# Substitutions in an antibody Fv against a bacterial GTP-binding protein

The target was a bacterial GTP-binding protein, or possibly one domain of it: MHIDDHSLCNDFPQQRELILRLINGNEEFARIAEAYTRIDIEIHALEVDESPIGDDSMHQLKHQRSLLKDGLYERMMAAE

The starting antibody Fv, with its heavy chain (HC) and light chain (LC) each numbered sequentially, was: VH: EVQLQQSGAELVKAGASVKLSCPASGLSFKYFPFHWVKQRPEQGLEWIGRIFPLFNIIKFDPKFQGKATITADTSSNTAYLQLSSLTSEDTAVYYCAREQFLSAAYWGQGTTLTVSS VL: DIQMTQSSSSFSVSLGDRVTITCKATEDIFFFLAWYQQKPGSAPRLLISGASRLHTGVPSRFSGSGSGKDYTLSITSLQTEDVATYYCQQTYSTPNTFGGGTKLEIK

Backbone model:
């Protein structure tokens, strides 16, 4: 998966090198980054798909994405 | 609506290989992962692996690496599971499922594989 | 690997009961938790995604809750068609492991 294309590097453009280093060197960070990317791709697919979902379901997905993003950010700050 | 029409039952000799298919109807095949799940008779569900067709990224439970090969064909909207070096432990029902809401939202009917000695 | 433990392999229940099935993960899974129902001879059916999202077409007597490592599926006013085996699955990290299953049986 090309992480540059969509999710984490887009959200933290100034920390691209740190993100790539952490993904390659920290298994926990890599798991969170993968989960974040997976949910972000699904949110985009659901937003453009012919199968629209309710606002509550989309809100729950975005909440989960935010929890993962916060977890990634905390770990990035700790590694600086 | 997404529907998964799995291939029919298989009776195969030990040592051989088999390739199970999971054609999917509906839109957006490449944007959602497809999972394969094993269930031996009267036992629980066992995750084999998944493929994300958009990126061709495949993940397996380590105990199936070398045993299972997962592929997808976006031109035919079909996911595949190949099992090699079959033994009696591979006798099971094999389900394919398409992910939505980060869960297996759509399930095929299952393919029964029987491995004879 | 993240392991999922369902606390009971079976429950004896009565029609109309409130039933609660629990599932514990060995690590935090950030609400990446699904619940499935399976009847003999049939494929599993998704009931709950994201720990608490009721899947389309699932009766409102089903609900899910939990956070961190601890998640629950609740069924209020149990019906005869709810007699089945219930599985949790974490979908946070591969392998996306299932719990061992909890079978509901009528007393």
């Amino acid at each position: 998966m090309h992480i540059d294309d969509h999710s984490l590097c887009n959200d933290f453009p100034q920390q691209r090198e740190l993100i790539l280093r952490l993904i390659n060197g920290n298994e926990e960070f890599a798991r969170i980054a993968e989960a974040y990317t997976r949910i972000d791709i699904e949110i985009h697919a659901l937003e453009v798909d012919e199968s629209p979902i309710g606002d509550d379901s989309m809100h729950q997905l975005k909440h989960q994405r935010s929890l993962l993003k916060d977890g990634l950010y905390e770990r990035m700050m700790a590694a600086e | 609506e997404v529907q998964l029409q799995q291939s029919g039952a298989e009776l195969v000799k030990a040592g051989a290989s088999v390739k199970l298919s999971c054609p999917a109807s509906g839109l957006s095949f490449k944007y959602f992962p497809f999972h394969w799940v094993k269930q031996r008779p009267e036992q629980g569900l066992e995750w084999i692996g998944r493929i994300f067709p958009l990126f061709n990224i495949i993940k397996f439970d380590p105990k199936f690496q070398g045993k299972a090969t997962i592929t997808a064909d976006t031109s035919s909207n079909t996911a595949y599971l190949q099992l090699s070096s079959l033994t009696s432990e591979d006798t099971a029902v094999y389900y394919c499922a398409r992910e939505q809401f980060l869960s297996a939202a759509y399930w095929g009917q299952g393919t029964t594989l029987t491995v004879s000695s | 690997d993240i392991q999922m433990t369902q606390s009971s392999s079976s429950f004896s229940v009565s029609l109309g009961d409130r039933v609660t099935i629990t599932c514990k993960a060995t690590e935090d899974i950030f609400f990446f938790l699904a619940w499935y129902q399976q009847k003999p001879g049939s494929a599993p059916r998704l009931l709950i995604s994201g720990a608490s999202r009721l899947h389309t077409g699932v009766p409102s007597r089903f609900s899910g809750s939990g956070s961190g490592k601890d998640y629950t599926l609740s069924i209020t006013s149990l019906q005869t068609e709810d007699v089945a085996t219930y599985y949790c699955q974490q979908t946070y990290s591969t392998p996306n492991t299932f719990g061992g299953g909890t079978k509901l049986e009528i007393k």

All structures and outcomes were computed rather than measured, with changes in binding read from how a structure prediction model scored each variant's interface.

1. We began with HC Leu27Pro/Glu99Arg. HC Leu27 lay against target Glu50, while HC Glu99 formed a salt bridge with target Arg38 and sat near target Glu42. The pair was predicted to impair binding severely, and no reliable pose emerged. Placing a positive charge beside target Arg38 was a plausible cause, but proline could also have distorted its loop.

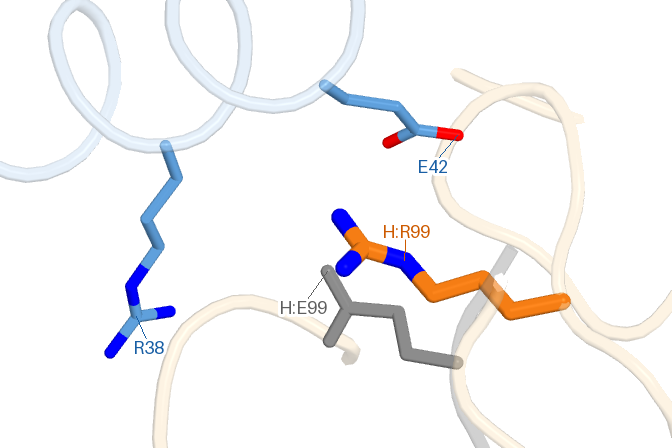
HC Glu99Arg is shown with the old side chain in gray, the new one in orange, and target Arg38 and Glu42 in blue. These views use one predicted model apiece and draw its polar contacts as dashes; the text counts only contacts that most of the models share.

2. Next came HC Phe32Leu/LC Arg53Thr. The phenylalanine rested on target Glu42, Ala45 and Leu46, and the arginine hydrogen-bonded to target Ser57 and touched Gln60. This variant was superior by the score and became the parent sequence. HC Leu32 had no lasting contact, LC Thr53 still touched target Gln60, and LC Ser93 now met target Arg31, while a backbone hydrogen bond from HC Leu102 to target Glu42 disappeared. These contacts did not readily explain the gain, and neither substitution could be credited alone.

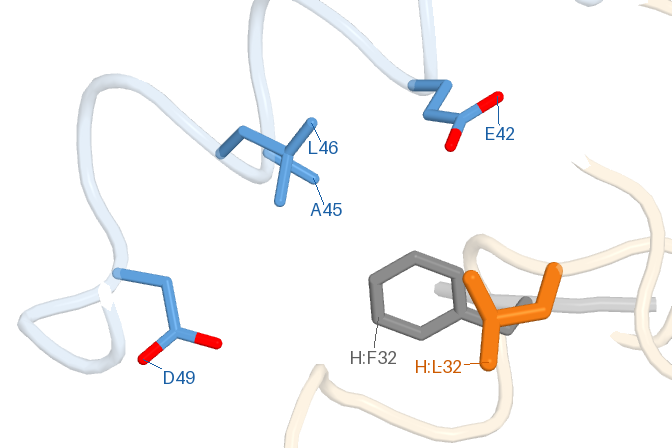
HC Phe32Leu is shown with target Glu42, Ala45, Leu46 and Asp49.

3. HC Phe52Trp enlarged a ring in the second heavy-chain loop that touched target Ile3, Arg38 and Ile41. It was predicted to diminish binding. Tryptophan kept the latter two contacts but lost target Ile3, suggesting that in this parent sequence the extra bulk found nothing to compensate.

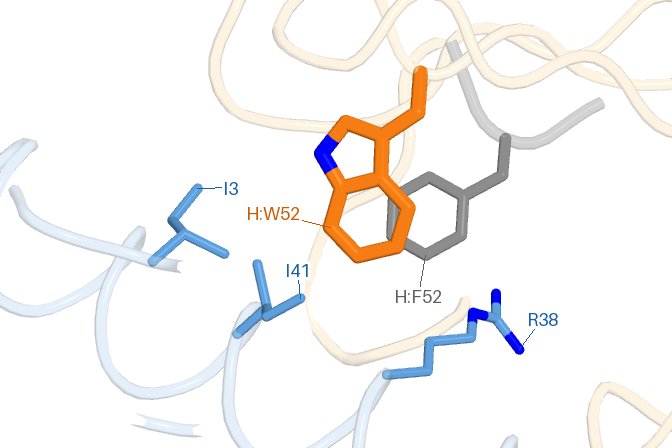
HC Phe52Trp appears beside target Ile3, Arg38 and Ile41.

4. In the third light-chain loop, LC Tyr92Asp replaced a ring lying against target Arg31 with an acid. The variant was inferior by the score. Yet aspartate kept that contact and added both a salt bridge and a backbone hydrogen bond, and the LC Leu54 backbone bonded to target Gln60. Perhaps the charge pair, which must compete with water, was worth less than a broad ring against the arginine.

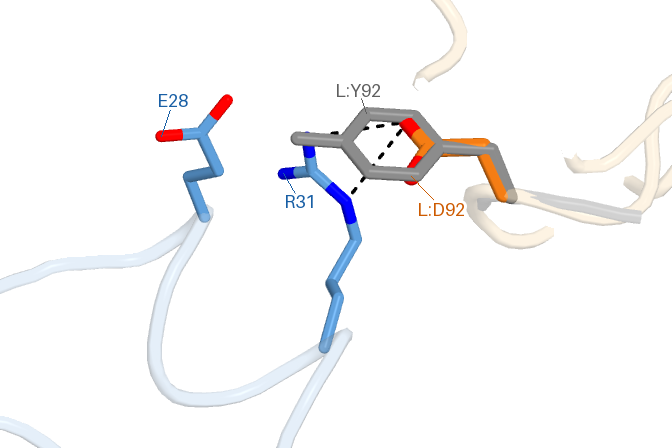
LC Tyr92Asp is drawn with target Glu28 and Arg31.

5. HC Pro33Ile changed a residue in the first heavy-chain loop that only grazed target Arg38. Predicted to boost binding, it was carried into the parent sequence. Isoleucine packed against that arginine, and HC Ser28 gained a hydrogen bond to target Asp49. The branched side chain probably supported the arginine's hydrocarbon stem, and removing proline may also have let the loop settle.

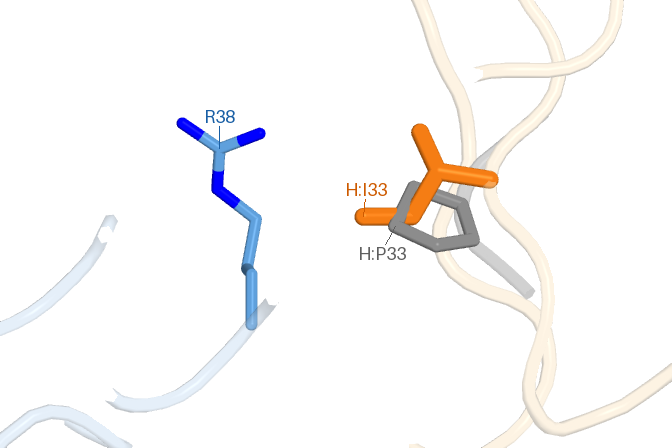
HC Pro33Ile is shown next to target Arg38.

6. HC Ile57Glu put a charge where isoleucine had touched target Met1 and Ile3. It was predicted to be harmless but no help, and was not kept. The glutamate sat near the like-charged target Glu34, and HC Phe101 and Leu102 lost contacts with target Gln64. The structure did not reveal why this cost so little.

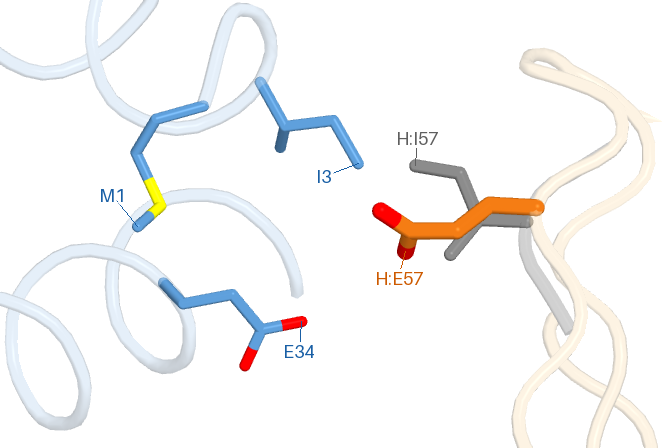
HC Ile57Glu appears with target Met1, Ile3 and Glu34.

7. HC Tyr31Phe/Phe52Val altered two aromatic residues, the tyrosine contacting target Ile41 and Ala45 and the phenylalanine contacting target Ile3, Arg38 and Ile41. Together they were predicted to be harmful. HC Phe31 kept its neighbors and added target His44, but HC Val52 reached only target Ile3, and contacts with target Gln64 were lost. Valine was likely too short to cover the helix, though the two effects were not separated.

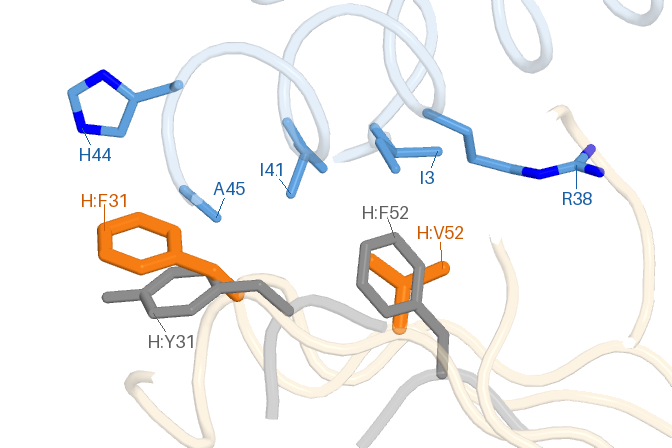
HC Tyr31Phe/Phe52Val is shown among target Ile3, Arg38, Ile41, His44 and Ala45.

8. In the third heavy-chain loop, HC Leu102Ser shortened a side chain nestled against target Ala35, Arg38 and Gln64. The prediction was for diminished binding. The pose shifted, and serine made a backbone hydrogen bond to target Glu42, while the first heavy-chain loop lost contacts with target Ala45 and Asp49. A small polar residue apparently could not hold the position that leucine had filled.

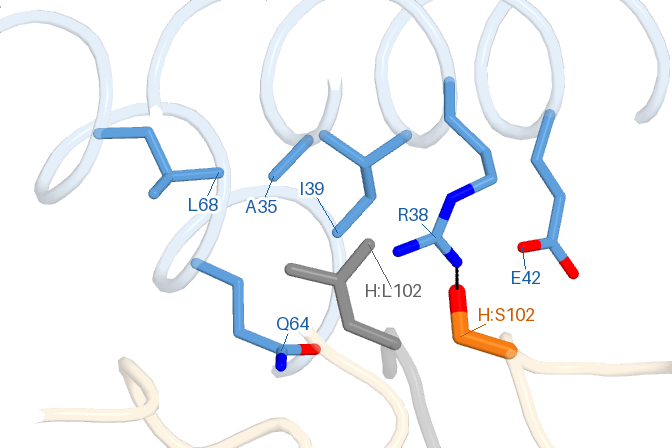
HC Leu102Ser is drawn with target Ala35, Arg38, Ile39, Glu42, Gln64 and Leu68.

9. HC Leu102Tyr put a ring in place of the same leucine, the neighbor of target Ala35, Arg38 and Gln64. By the score, this variant was far inferior. Tyrosine hydrogen-bonded to the backbone of target Arg38 and Ile39 and pressed against both, as well as Glu42 and Leu61. However, the pose moved and the same first-loop contacts were lost, so the ring probably fitted only by displacing the antibody.

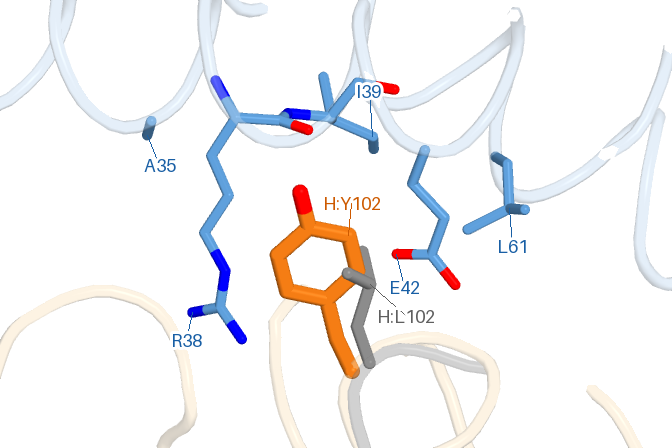
HC Leu102Tyr is shown with target Ala35, Arg38, Ile39, Glu42 and Leu61, with the old binder overlaid on the new pose.

10. HC Phe101Tyr added a hydroxyl to a residue that lay on target Ser57, Gln60 and Leu61 and made a backbone hydrogen bond to Gln64. It was predicted to impair binding. In a shifted pose, tyrosine met target Leu46, Ile53 and Ser57, its backbone bond went to Glu42, and contacts with target Ala45 and Asp49 were again lost. The original site may have had no comfortable place for the hydroxyl.

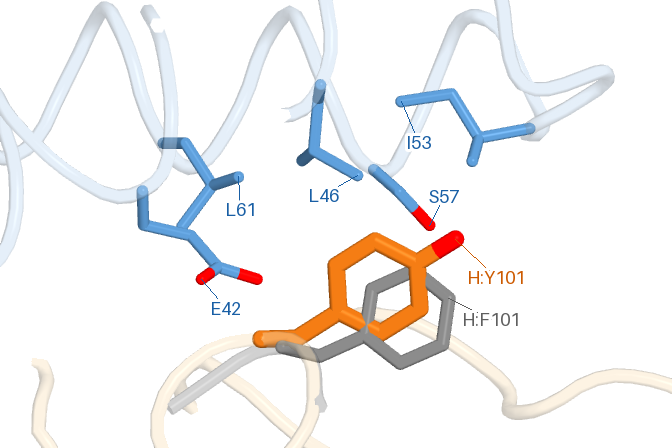
HC Phe101Tyr appears with target Glu42, Leu46, Ile53, Ser57 and Leu61, with the old binder superimposed on the new pose.

11. HC Tyr31Trp widened the ring resting on target Ile41 and Ala45. This substitution was predicted to be harmful. Tryptophan kept both contacts and reached target His44, but HC Leu27 left target Asp49, and HC Phe101 and Leu102 lost their hold on target Gln64. The added bulk seemed to trade local contact for a poorer fit elsewhere.

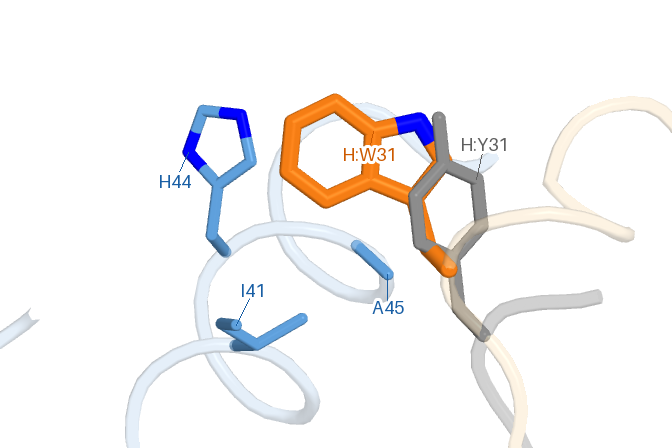
HC Tyr31Trp is shown beside target Ile41, His44 and Ala45.

12. HC Phe52Trp came up again, now alongside HC Ile33, with the phenylalanine still touching target Ile3, Arg38 and Ile41. Here it was predicted to improve binding, and it joined the parent sequence. Tryptophan again gave up target Ile3, but this time covered Thr37 as well as Arg38 and Ile41. Only HC Pro33Ile distinguished this from variant 3, so isoleucine probably helped seat the larger ring.

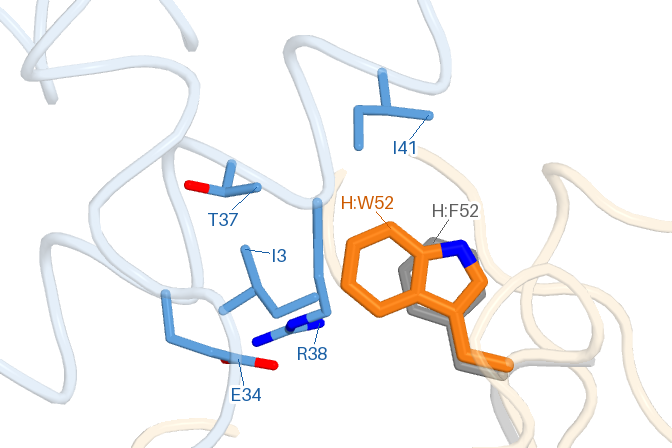
HC Phe52Trp is drawn with target Ile3, Glu34, Thr37, Arg38 and Ile41.

13. LC Tyr92Asn exchanged the ring on target Arg31 for a small neutral amide. The score placed it below the parent sequence. Asparagine scarcely reached the arginine, and LC Ser93 lost its hydrogen bond to it, suggesting that tyrosine had helped hold that side chain in place.

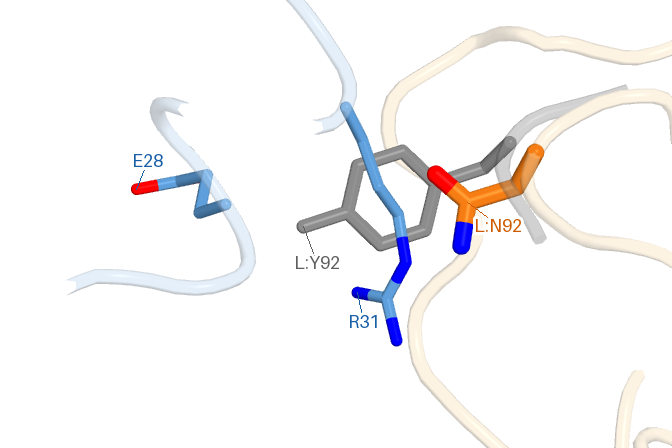
LC Tyr92Asn appears with target Glu28 and Arg31.

14. LC Tyr92Ser kept a hydroxyl but removed the ring that lay against target Arg31. It was predicted to diminish binding. Serine hydrogen-bonded to the arginine while LC Ser93 lost its own bond, and LC Glu27 gained a salt bridge to it but approached the target's own Glu27. As with aspartate, polar bonds seemed a poor replacement for aromatic packing.

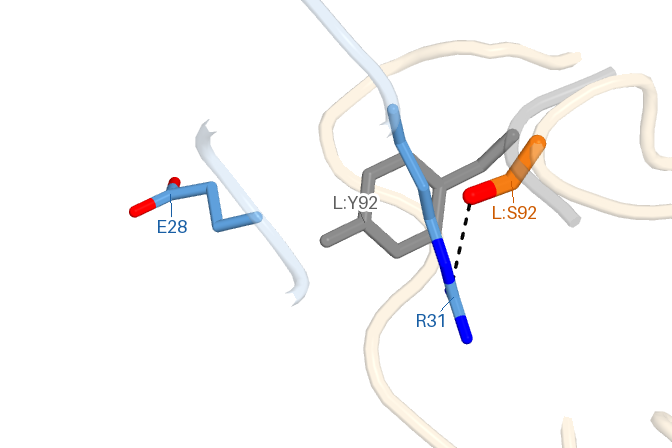
LC Tyr92Ser is shown with target Glu28 and Arg31.

15. HC Arg98Met/LC Phe32Val changed an arginine that just brushed target Glu42 and a ring set against target Ile32, Ala35 and Leu68. The pair was predicted to be about neutral, and the parent sequence stood. Methionine made no stable contact, and valine only skimmed target Ala35 and Leu68. Gains elsewhere, including HC Leu102 against target Ile39 and a salt bridge from LC Glu27 to target Arg31, may have offset the losses.

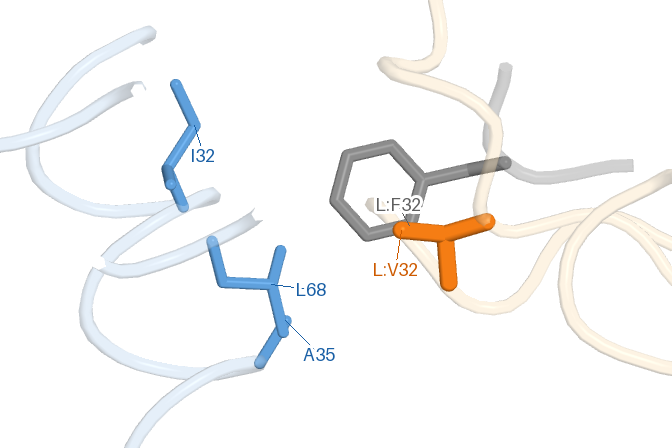
LC Phe32Val is drawn beside target Ile32, Ala35 and Leu68.

16. HC Tyr31Trp/Glu99Gln replaced the tyrosine on target Ile41 and Ala45 and neutralized the glutamate paired with target Arg38. This was predicted to be very harmful. The antibody took a different pose, with tryptophan making no consistent contact and glutamine barely reaching target Glu42. Losing the salt bridge likely contributed, although HC Tyr31Trp had already been unfavorable alone in an earlier parent sequence.

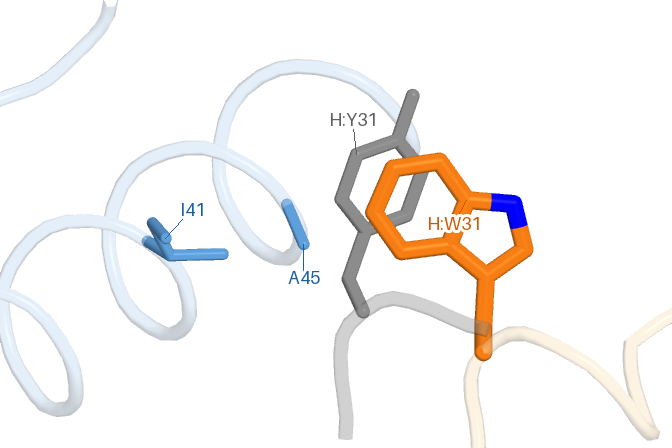
HC Tyr31Trp appears with target Ile41 and Ala45.

17. LC Phe32Leu put an aliphatic side chain in place of the ring on target Ile32, Ala35 and Leu68. Predicted binding was essentially unchanged, and the substitution was not retained. Leucine touched only target Leu68, while the same gains appeared elsewhere as in variant 15. This position therefore seemed able to take a smaller hydrophobic residue.

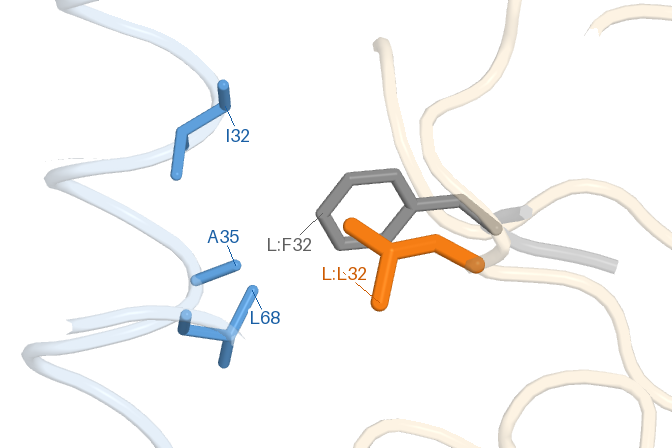
LC Phe32Leu is shown with target Ile32, Ala35 and Leu68.

The best design was variant 12, carrying HC Phe32Leu/Pro33Ile/Phe52Trp and LC Arg53Thr. It was far superior to the start by the score, and its interface was predicted with confidence.

Its sequence was: VH: EVQLQQSGAELVKAGASVKLSCPASGLSFKYLIFHWVKQRPEQGLEWIGRIWPLFNIIKFDPKFQGKATITADTSSNTAYLQLSSLTSEDTAVYYCAREQFLSAAYWGQGTTLTVSS VL: DIQMTQSSSSFSVSLGDRVTITCKATEDIFFFLAWYQQKPGSAPRLLISGASTLHTGVPSRFSGSGSGKDYTLSITSLQTEDVATYYCQQTYSTPNTFGGGTKLEIK

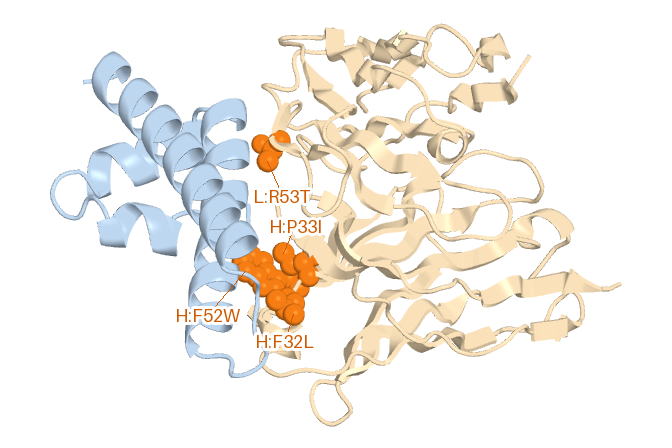
The whole complex is shown with the target in pale blue, the binder in pale orange, and the side chains that differ from the start as orange spheres.

So what did this target want from a binder? The predictions favored surrounding target Arg38 with nonpolar side chains and an opposite charge. HC Ile33, Trp52 and Leu102 supplied the packing, with tryptophan preferred only once isoleucine was present. HC Glu99 supplied the charge, and both variants that replaced it fared far worse, though each carried a second substitution. Nearby, HC Arg50 paired with target Glu34, and HC Gln100 hydrogen-bonded to target Glu42.

Around that center, the predictions favored a plain phenyl ring at HC 101 against target Ser57, Gln60 and Leu61, tyrosine over tryptophan at HC 31 against target Ile41 and Ala45, and tyrosine at LC 92 against target Arg31. HC 57 and LC 32 were more forgiving. The changes to avoid were small polar residues at LC 92, serine or tyrosine in place of HC Leu102, and new local contacts that came at the price of shifting the whole pose.